# Nanobody substitutions against a DUF424 domain-containing protein

The target is a DUF424 domain-containing protein from unclassified Candidatus Micrarchaeota.

Target sequence: MFCRVHERFEADGSVTRVAAVCDAKLLGKKFESGGRVLDLKVHRSFYEGKRASAKEVLELLGGCKSANLVGEKAVACGKKAFGRAPSYKIKGVPVLLVFKA

Starting nanobody, numbered sequentially along the chain: EVQLVESGGGLVQAGGSLRLSCAASGFTSSIETFDWYRQAPGKQRVVVASIVIDGDTAYSNSVKGRFTISRDNAKNTVYLQMNSLKPEDTAVYYCAAITRTPTFEPRQYWGQGTQVTVSS

The predicted pose of the binder on its target:
Amino acid sequence: MFCRVHERFEADGSVTRVAAVCDAKLLGKKFESGGRVLDLKVHRSFYEGKRASAKEVLELLGGCKSANLVGEKAVACGKKAFGRAPSYKIKGVPVLLVFKA
Amino acid sequence: EVQLVESGGGLVQAGGSLRLSCAASGFTSSIETFDWYRQAPGKQRVVVASIVIDGDTAYSNSVKGRFTISRDNAKNTVYLQMNSLKPEDTAVYYCAAITRTPTFEPRQYWGQGTQVTVSS
């Protein structure tokens, strides 16, 4: 998988960490179904930071407020870390957007 | 501006039913996920039900089989049908919505909450 952490400065001066995780084989591809588009070519840089194992992704997710996860491996990690289902699919590719409570 | 407005809370006897609604307005992109959370007095806010844009659902074990989440995409509204209510279901219920920005960053929005009180 590829992963990247994005930081957002909040109004109270705190920093919110957002994880972007994608299965490596999906980067650079575009998926369309039912008027929905998942463009991992245009949005490659959102996900492509460094290569990570499932264990490394789970550890990284523990420090993040939210995640955008794409692909079966990435979404499985997100469900373990955030304890939430459901995810949705675009052209058979699972997508999970999740926040800690 | 973006708003989520919950309604349908109230006082009900154990074994009764309530239907919560949450109307979303001011969103410029589709809402990927609606969630219902609840927060009991002195406890952390927890998710009880979720529904994604393609209609798949998930429930916490404490409400599964008793609560049903649904959404009306034409009205941008999510519902929670709560049946067989128990005193332990007493909480403030919050609607939440998850969207993506054009740069794929996920965003979460909250309603103000609606009180549900279940008497024995």
């Amino acid at each position: 998988m590829f992963c990247r952490v994005h930081e957002r400065f909040e109004a109270d001066g705190s920093v919110t960490r957002v994880a972007a995780v994608c299965d490596a084989k999906l980067l650079g591809k575009k998926f369309e179904s039912g008027g929905r588009v998942l463009d991992l070519k245009v949005h490659r840089s959102f996900y492509e930071g460094k290569r990570a194992s499932a264990k490394e992704v789970l550890e990284l997710l523990g420090g993040c407020k939210s995640a955008n996860l794409v692909g079966e491996k990435a979404v499985a990690c997100g469900k373990k870390a955030f304890g939430r289902a459901p995810s949705y699919k675009i052209k058979g590719v699972p997508v999970l957007l999740v926040f800690k409570a | 501006e973006v708003q989520l407005v919950e309604s349908g809370g109230g006082l009900v006897q154990a074994g009764g039913s309530l239907r919560l609604s949450c109307a979303a307005s001011g969103f410029t992109s589709s809402i990927e996920t609606f969630d219902w959370y609840r927060q009991a007095p002195g406890k952390q806010r927890v998710v009880v039900a979720s529904i994604v844009i393609d209609g798949d659902t998930a429930y916490s074990n404490s409400v599964k089989g008793r609560f049903t989440i649904s959404r009306d995409n034409a009205k941008n509204t999510v519902y929670l049908q709560m049946n067989s209510l128990k005193p332990e279901d007493t909480a403030v219920y919050y609607c939440a919505a998850i969207t993506r920005t054009p740069t794929f960053e996920p965003r979460q929005y909250w309603g103000q909450g609606t009180q549900v009180t279940v008497s024995s």

Every structure and outcome here comes from computational prediction, not from measurement.

## Trial 1: P106K

What happens when lysine replaces Pro106 in the binder's CDR3?

Computed binding goes down sharply, so the starting design stays. Pro106 rests against the target's Val18, Asn68 and Phe99, whereas the lysine variant cannot be placed reliably on the target. A long, charged side chain probably fits this largely nonpolar spot badly, and the loop may also miss proline's rigidity.

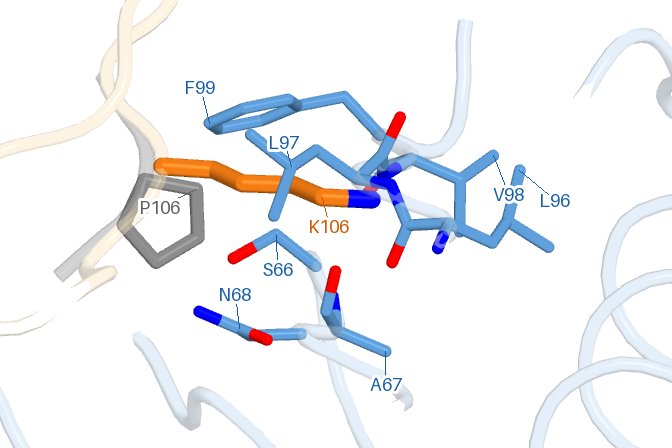
P106K laid onto the earlier design's pose, with the old side chain in gray, the new one in orange and target residues, including Asn68 and Phe99, in blue. The close-ups each come from a single predicted structure, whose polar contacts are dashed; some don't hold up in repeat predictions, and the text doesn't count them.

## Trial 2: E105S

How does the design respond to serine in place of its CDR3 residue Glu105?

Predicted binding is about the same, and the substitution is not kept. Glu105 forms a salt bridge with the target's Arg8, while serine only grazes target residues Arg8 and Phe46. The binder's Pro106 gains contact with the target's Leu97, so either the bridge contributes little or the new packing offsets its loss.

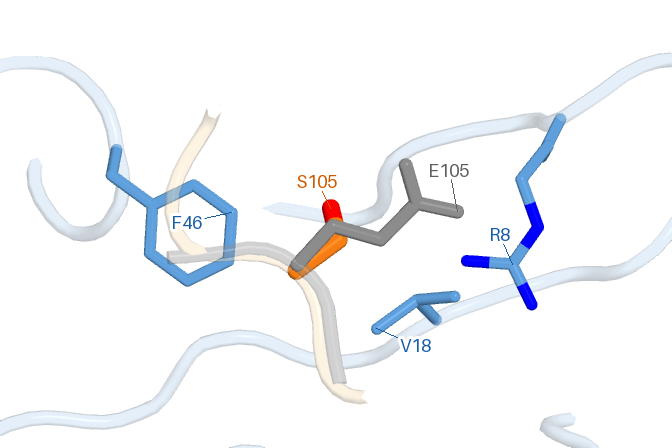
E105S beside the target's Arg8, Val18 and Phe46.

## Trial 3: Q108F

What does phenylalanine do in place of the binder's Gln108, late in CDR3?

It makes a far poorer predicted binder than the starting design, which is retained. Gln108 lies against the target's Phe99, but with phenylalanine no dependable binding mode emerges. An aromatic neighbor is apparently not enough to make a ring welcome here.

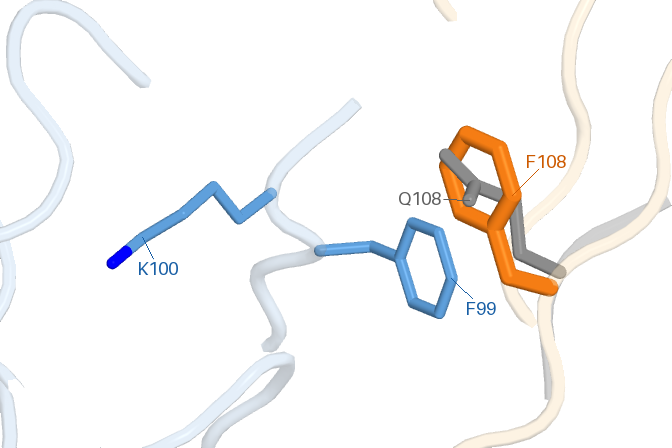
Q108F with the target's Phe99 and Lys100.

## Trial 4: Q108R

How does arginine fare at the same position?

Q108R is predicted to improve binding and gives the best design so far. Arginine preserves the packing against the target's Phe99 and adds a hydrogen bond to the backbone of the target's Lys100. Its long stem and hydrogen-donating tip suit these roles, which seem to outweigh the nearby positive charge of the target's Lys65.

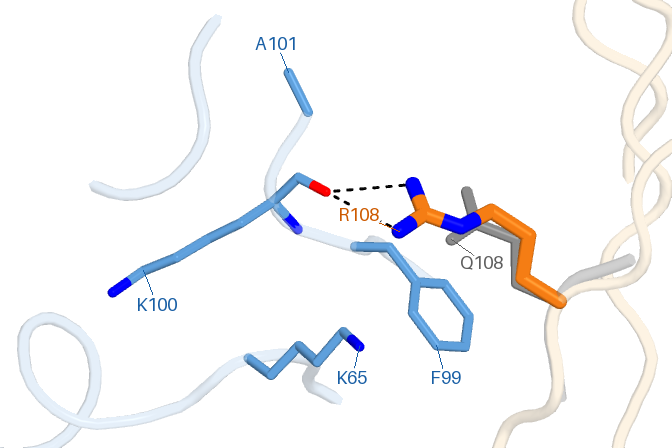
Q108R among target residues Lys65, Phe99, Lys100 and Ala101.

## Trial 5: V52W

What follows when Val52 in the binder's CDR2 becomes tryptophan?

The variant badly underperforms the Q108R design in silico and is dropped. Valine nestles against the target's Pro86, Ser87 and Tyr88; with tryptophan, the binder's placement becomes uncertain. The large indole ring probably needs more room than this surface allows.

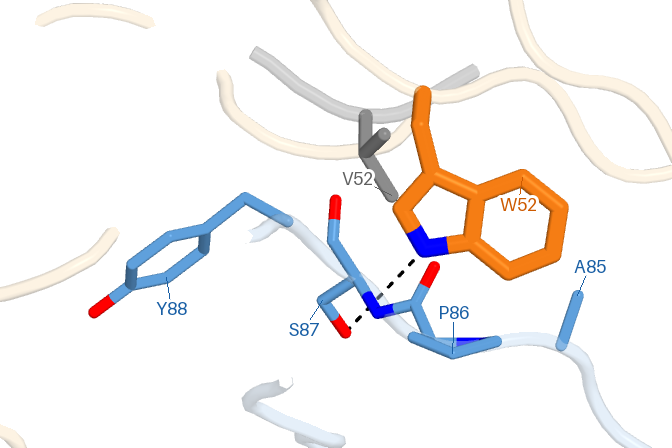
V52W next to the target's Ala85, Pro86, Ser87 and Tyr88.

## Trial 6: E105D

What is the effect of shortening the binder's Glu105 to aspartate?

This is expected to reduce affinity, so glutamate stays. The salt bridge to the target's Arg8 survives, and the backbone of the binder's Pro106 gains a hydrogen bond to that arginine. These contacts do not explain the decline, and since serine is tolerated, short length alone cannot either.

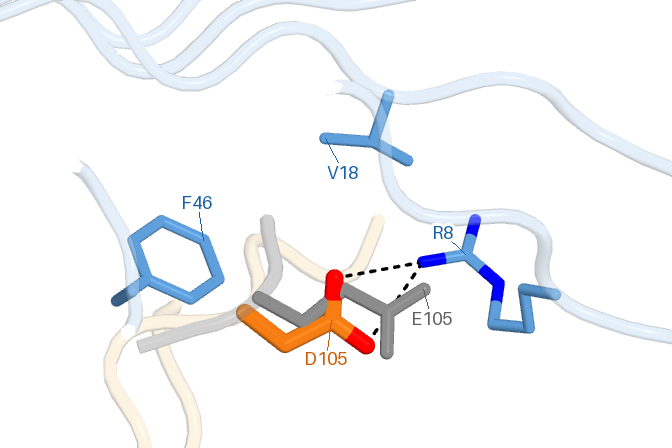
E105D with target residues Arg8, Val18 and Phe46.

## Trial 7: R107P

How does proline compare with Arg107 in the binder's CDR3?

Computed binding falls steeply, and the substitution is discarded. Arg107 leans on the target's Arg8 despite their shared positive charge. Proline removes that repulsion, yet leaves the complex without a well-defined arrangement. Its restricted backbone angles and missing amide hydrogen may distort the loop.

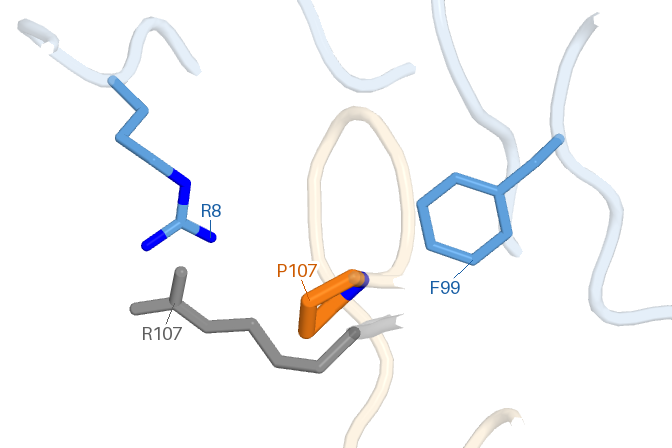
R107P laid onto the earlier design's pose, near the target's Arg8 and Phe99.

## Trial 8: P106Q

What if the binder's Pro106 becomes an uncharged glutamine?

P106Q is predicted to impair binding severely, so proline remains. Its fit against the target's Val18, Asn68 and Phe99 gives way to a complex too uncertain to interpret. With both lysine and glutamine faring badly, the likely cause is the loss of a compact, rigid ring rather than charge alone.

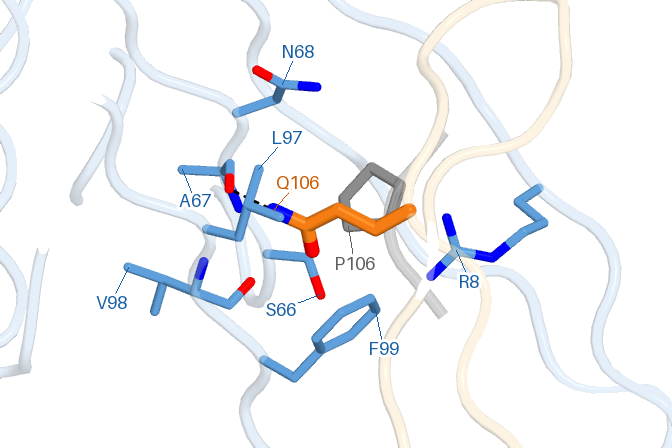
P106Q with target residues including Arg8, Asn68, Leu97 and Phe99.

## Trial 9: T103Y

What comes of exchanging Thr103 in the binder's CDR3 for tyrosine?

The result is a poorer predicted binder than the best design so far and is set aside. Threonine and tyrosine alike only brush the target's Phe46. The larger side chain gains no real packing, and the contacts leave the decline unexplained.

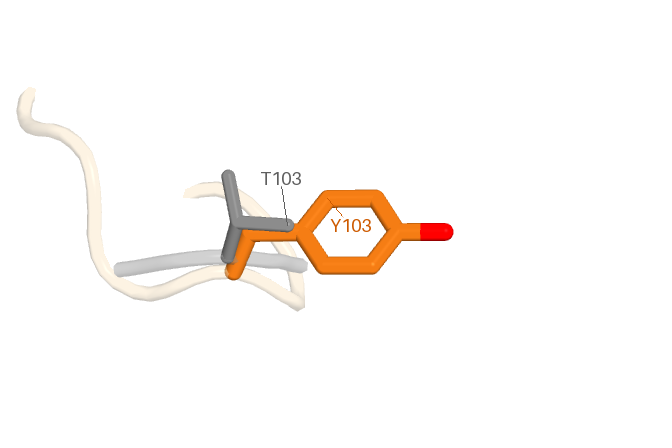
T103Y, with no target residue close enough to be drawn.

## Trial 10: R108L

How does leucine perform in place of the binder's Arg108?

It is expected to reduce affinity greatly, and arginine is retained. Arg108 contacts the target's Phe99 and hydrogen-bonds to the target backbone at Lys100, while the leucine variant finds no convincing position. Leucine offers nonpolar surface, but its side chain cannot donate a hydrogen bond, which may be the problem.

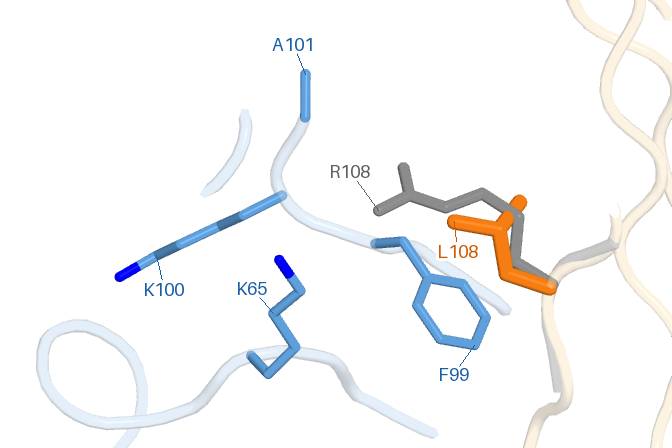
R108L beside the target's Lys65, Phe99, Lys100 and Ala101.

## Trial 11: R108V

And what about the smaller valine there?

Computed binding again drops far below that of the best design so far, so Arg108 stays. No trustworthy interface replaces arginine's contacts with the target's Phe99 and Lys100. Phenylalanine, leucine and valine all fare badly where glutamine serves and arginine does better, suggesting a need for a long, flexible side chain with a polar end.

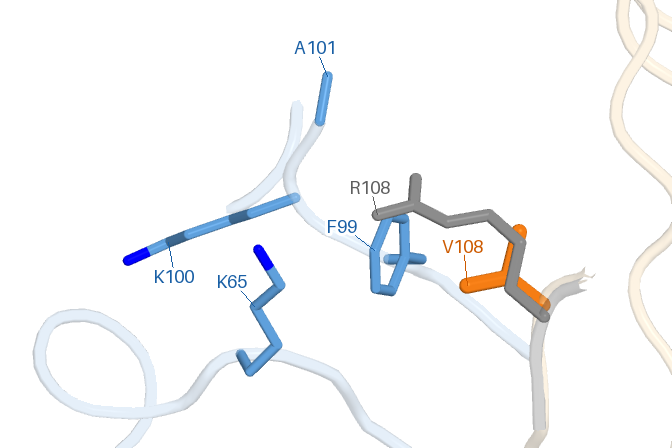
R108V with target residues Lys65, Phe99, Lys100 and Ala101.

## Trial 12: R100Y

What happens when tyrosine replaces Arg100 in the binder's CDR3?

The variant performs about equally in silico and is not adopted. Like arginine, tyrosine hydrogen-bonds to the target's Tyr88 and sits against its Leu97, so positive charge seems unnecessary here. Elsewhere, the binder's Phe104 loses contact with the target's Leu38, at no evident net cost.

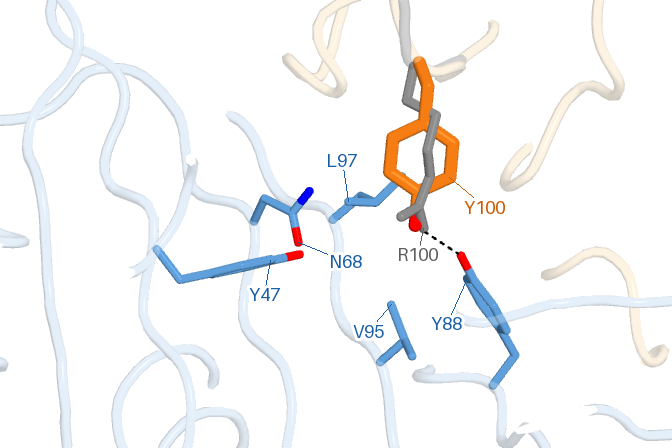
R100Y among target residues including Tyr88, Val95 and Leu97.

## Trial 13: R100L

How does leucine do at that same position?

It outperforms arginine in silico, and R100L joins Q108R in the best design so far. Leucine gives up the hydrogen bond to the target's Tyr88 but still meets the target's Leu97, while the binder's Ala58 gains contact with the target's Ala85. A compact aliphatic side chain plausibly suits a leucine neighbor better than arginine or tyrosine, whose polar groups are costly to shield from water.

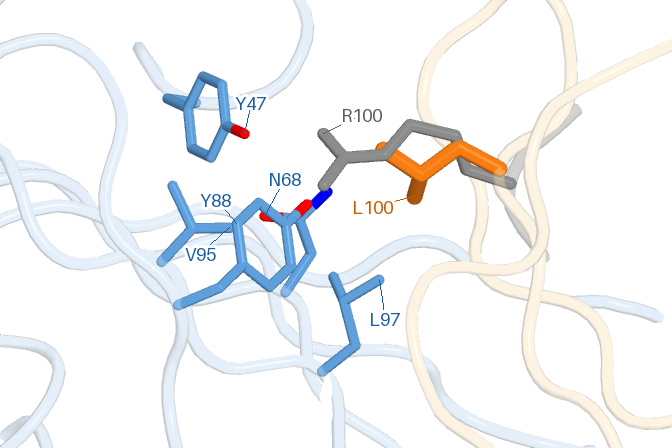
R100L with the target's Tyr47, Asn68, Tyr88, Val95 and Leu97.

## Trial 14: E32M

What results from turning Glu32 in the binder's CDR1 into methionine?

E32M is expected to enhance affinity and is carried forward. Glutamate makes a salt bridge with the target's Arg36 and a hydrogen bond with its Tyr88. Methionine loses both but keeps the packing against target residues Tyr88 and Leu97. As in the previous trial, this patch appears to reward nonpolar contact above the polar bonds surrendered.

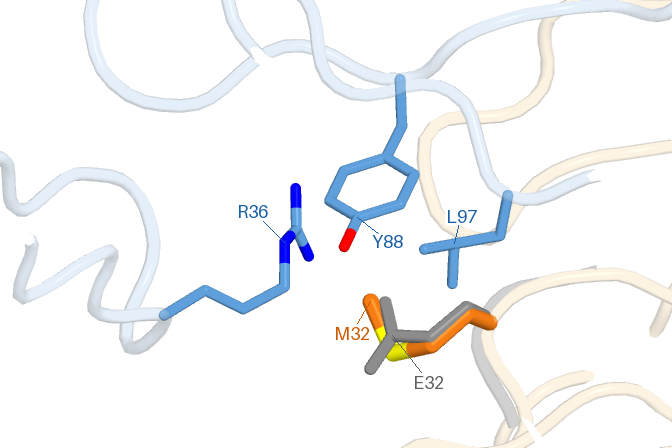
E32M near the target's Arg36, Tyr88 and Leu97.

## Trial 15: R107V

How does valine compare with the binder's Arg107?

Computed binding is essentially unchanged, and the best design so far keeps arginine. Valine sheds both the packing and the charge repulsion with the target's Arg8, and merely skims the target's Phe99. The binder's Glu105 now also packs against that target arginine, so gains and losses may cancel. Tolerance of valine suggests that proline's trouble here lies in the backbone.

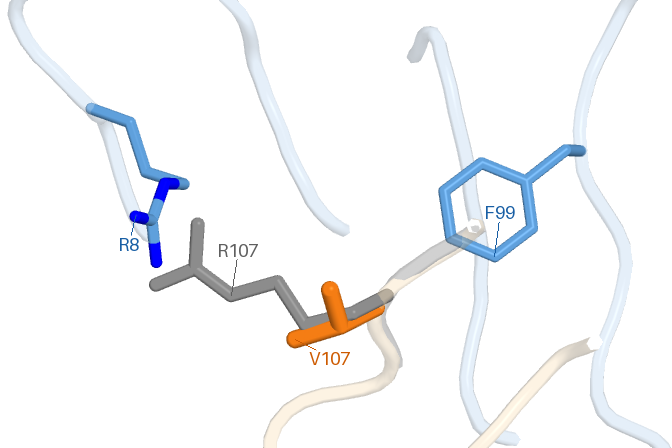
R107V alongside the target's Arg8 and Phe99.

## Trial 16: D56W

What does tryptophan do in place of Asp56 in the binder's CDR2?

It yields a much poorer predicted binder and is rejected. Asp56 sits against the target's Pro86, but the tryptophan variant has no clear docking geometry. As at binder position 52, excess bulk against this target loop is a plausible cause, though the lost charge could also matter.

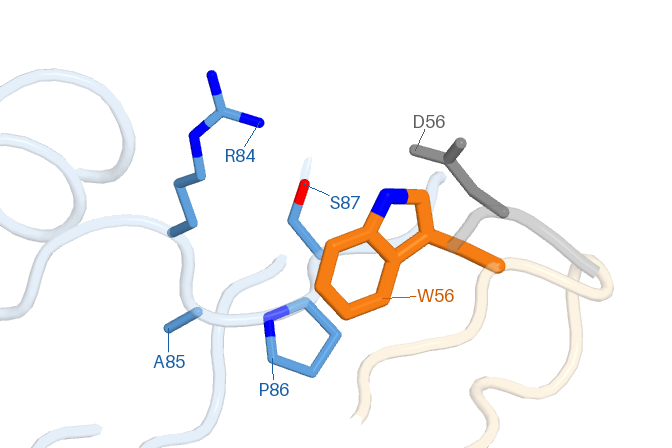
D56W with target residues Arg84, Ala85, Pro86 and Ser87.

## What this target wants from a binder

The overall best design carries E32M, R100L and Q108R. It is a far better predicted binder than the start, and its interface is modelled with confidence.

Final sequence: EVQLVESGGGLVQAGGSLRLSCAASGFTSSIMTFDWYRQAPGKQRVVVASIVIDGDTAYSNSVKGRFTISRDNAKNTVYLQMNSLKPEDTAVYYCAAITLTPTFEPRRYWGQGTQVTVSS

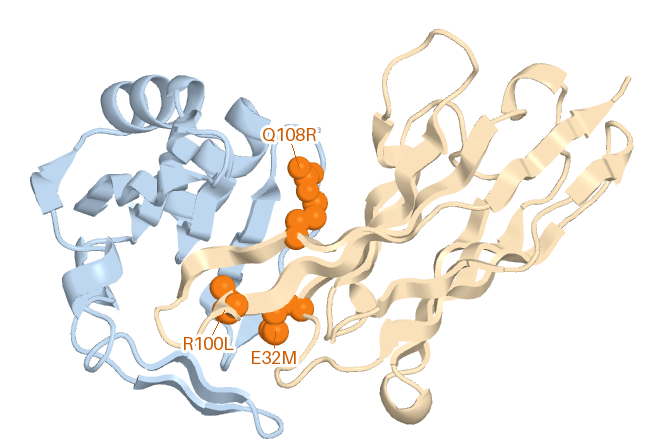
The whole final complex, with the target in pale blue, the binder in pale orange and the side chains that differ from the start as orange spheres.

The predictions favor nonpolar side chains around the target's Tyr88 and Leu97, supplied by the binder's Met32 and Leu100, even at the expense of polar bonds. At binder position 108 they favor a long hydrogen-bond donor, with arginine lying against the target's Phe99 and reaching the neighboring backbone.

In CDR3, compact Pro106 appears important against the target's Val18, Asn68 and Phe99, as does the modest size of CDR2's Val52 by the target's Pro86. The binder's Ile98 and Phe104 also supply nonpolar packing, though no trial tests them. The charges at binder positions 105 and 107 appear dispensable.

The predictions weigh most heavily against tryptophan at binder positions 52 and 56, long polar residues at 106, proline at 107 and hydrophobic residues at 108. Aspartate at 105 and tyrosine at 103 are also disfavored, though less strongly.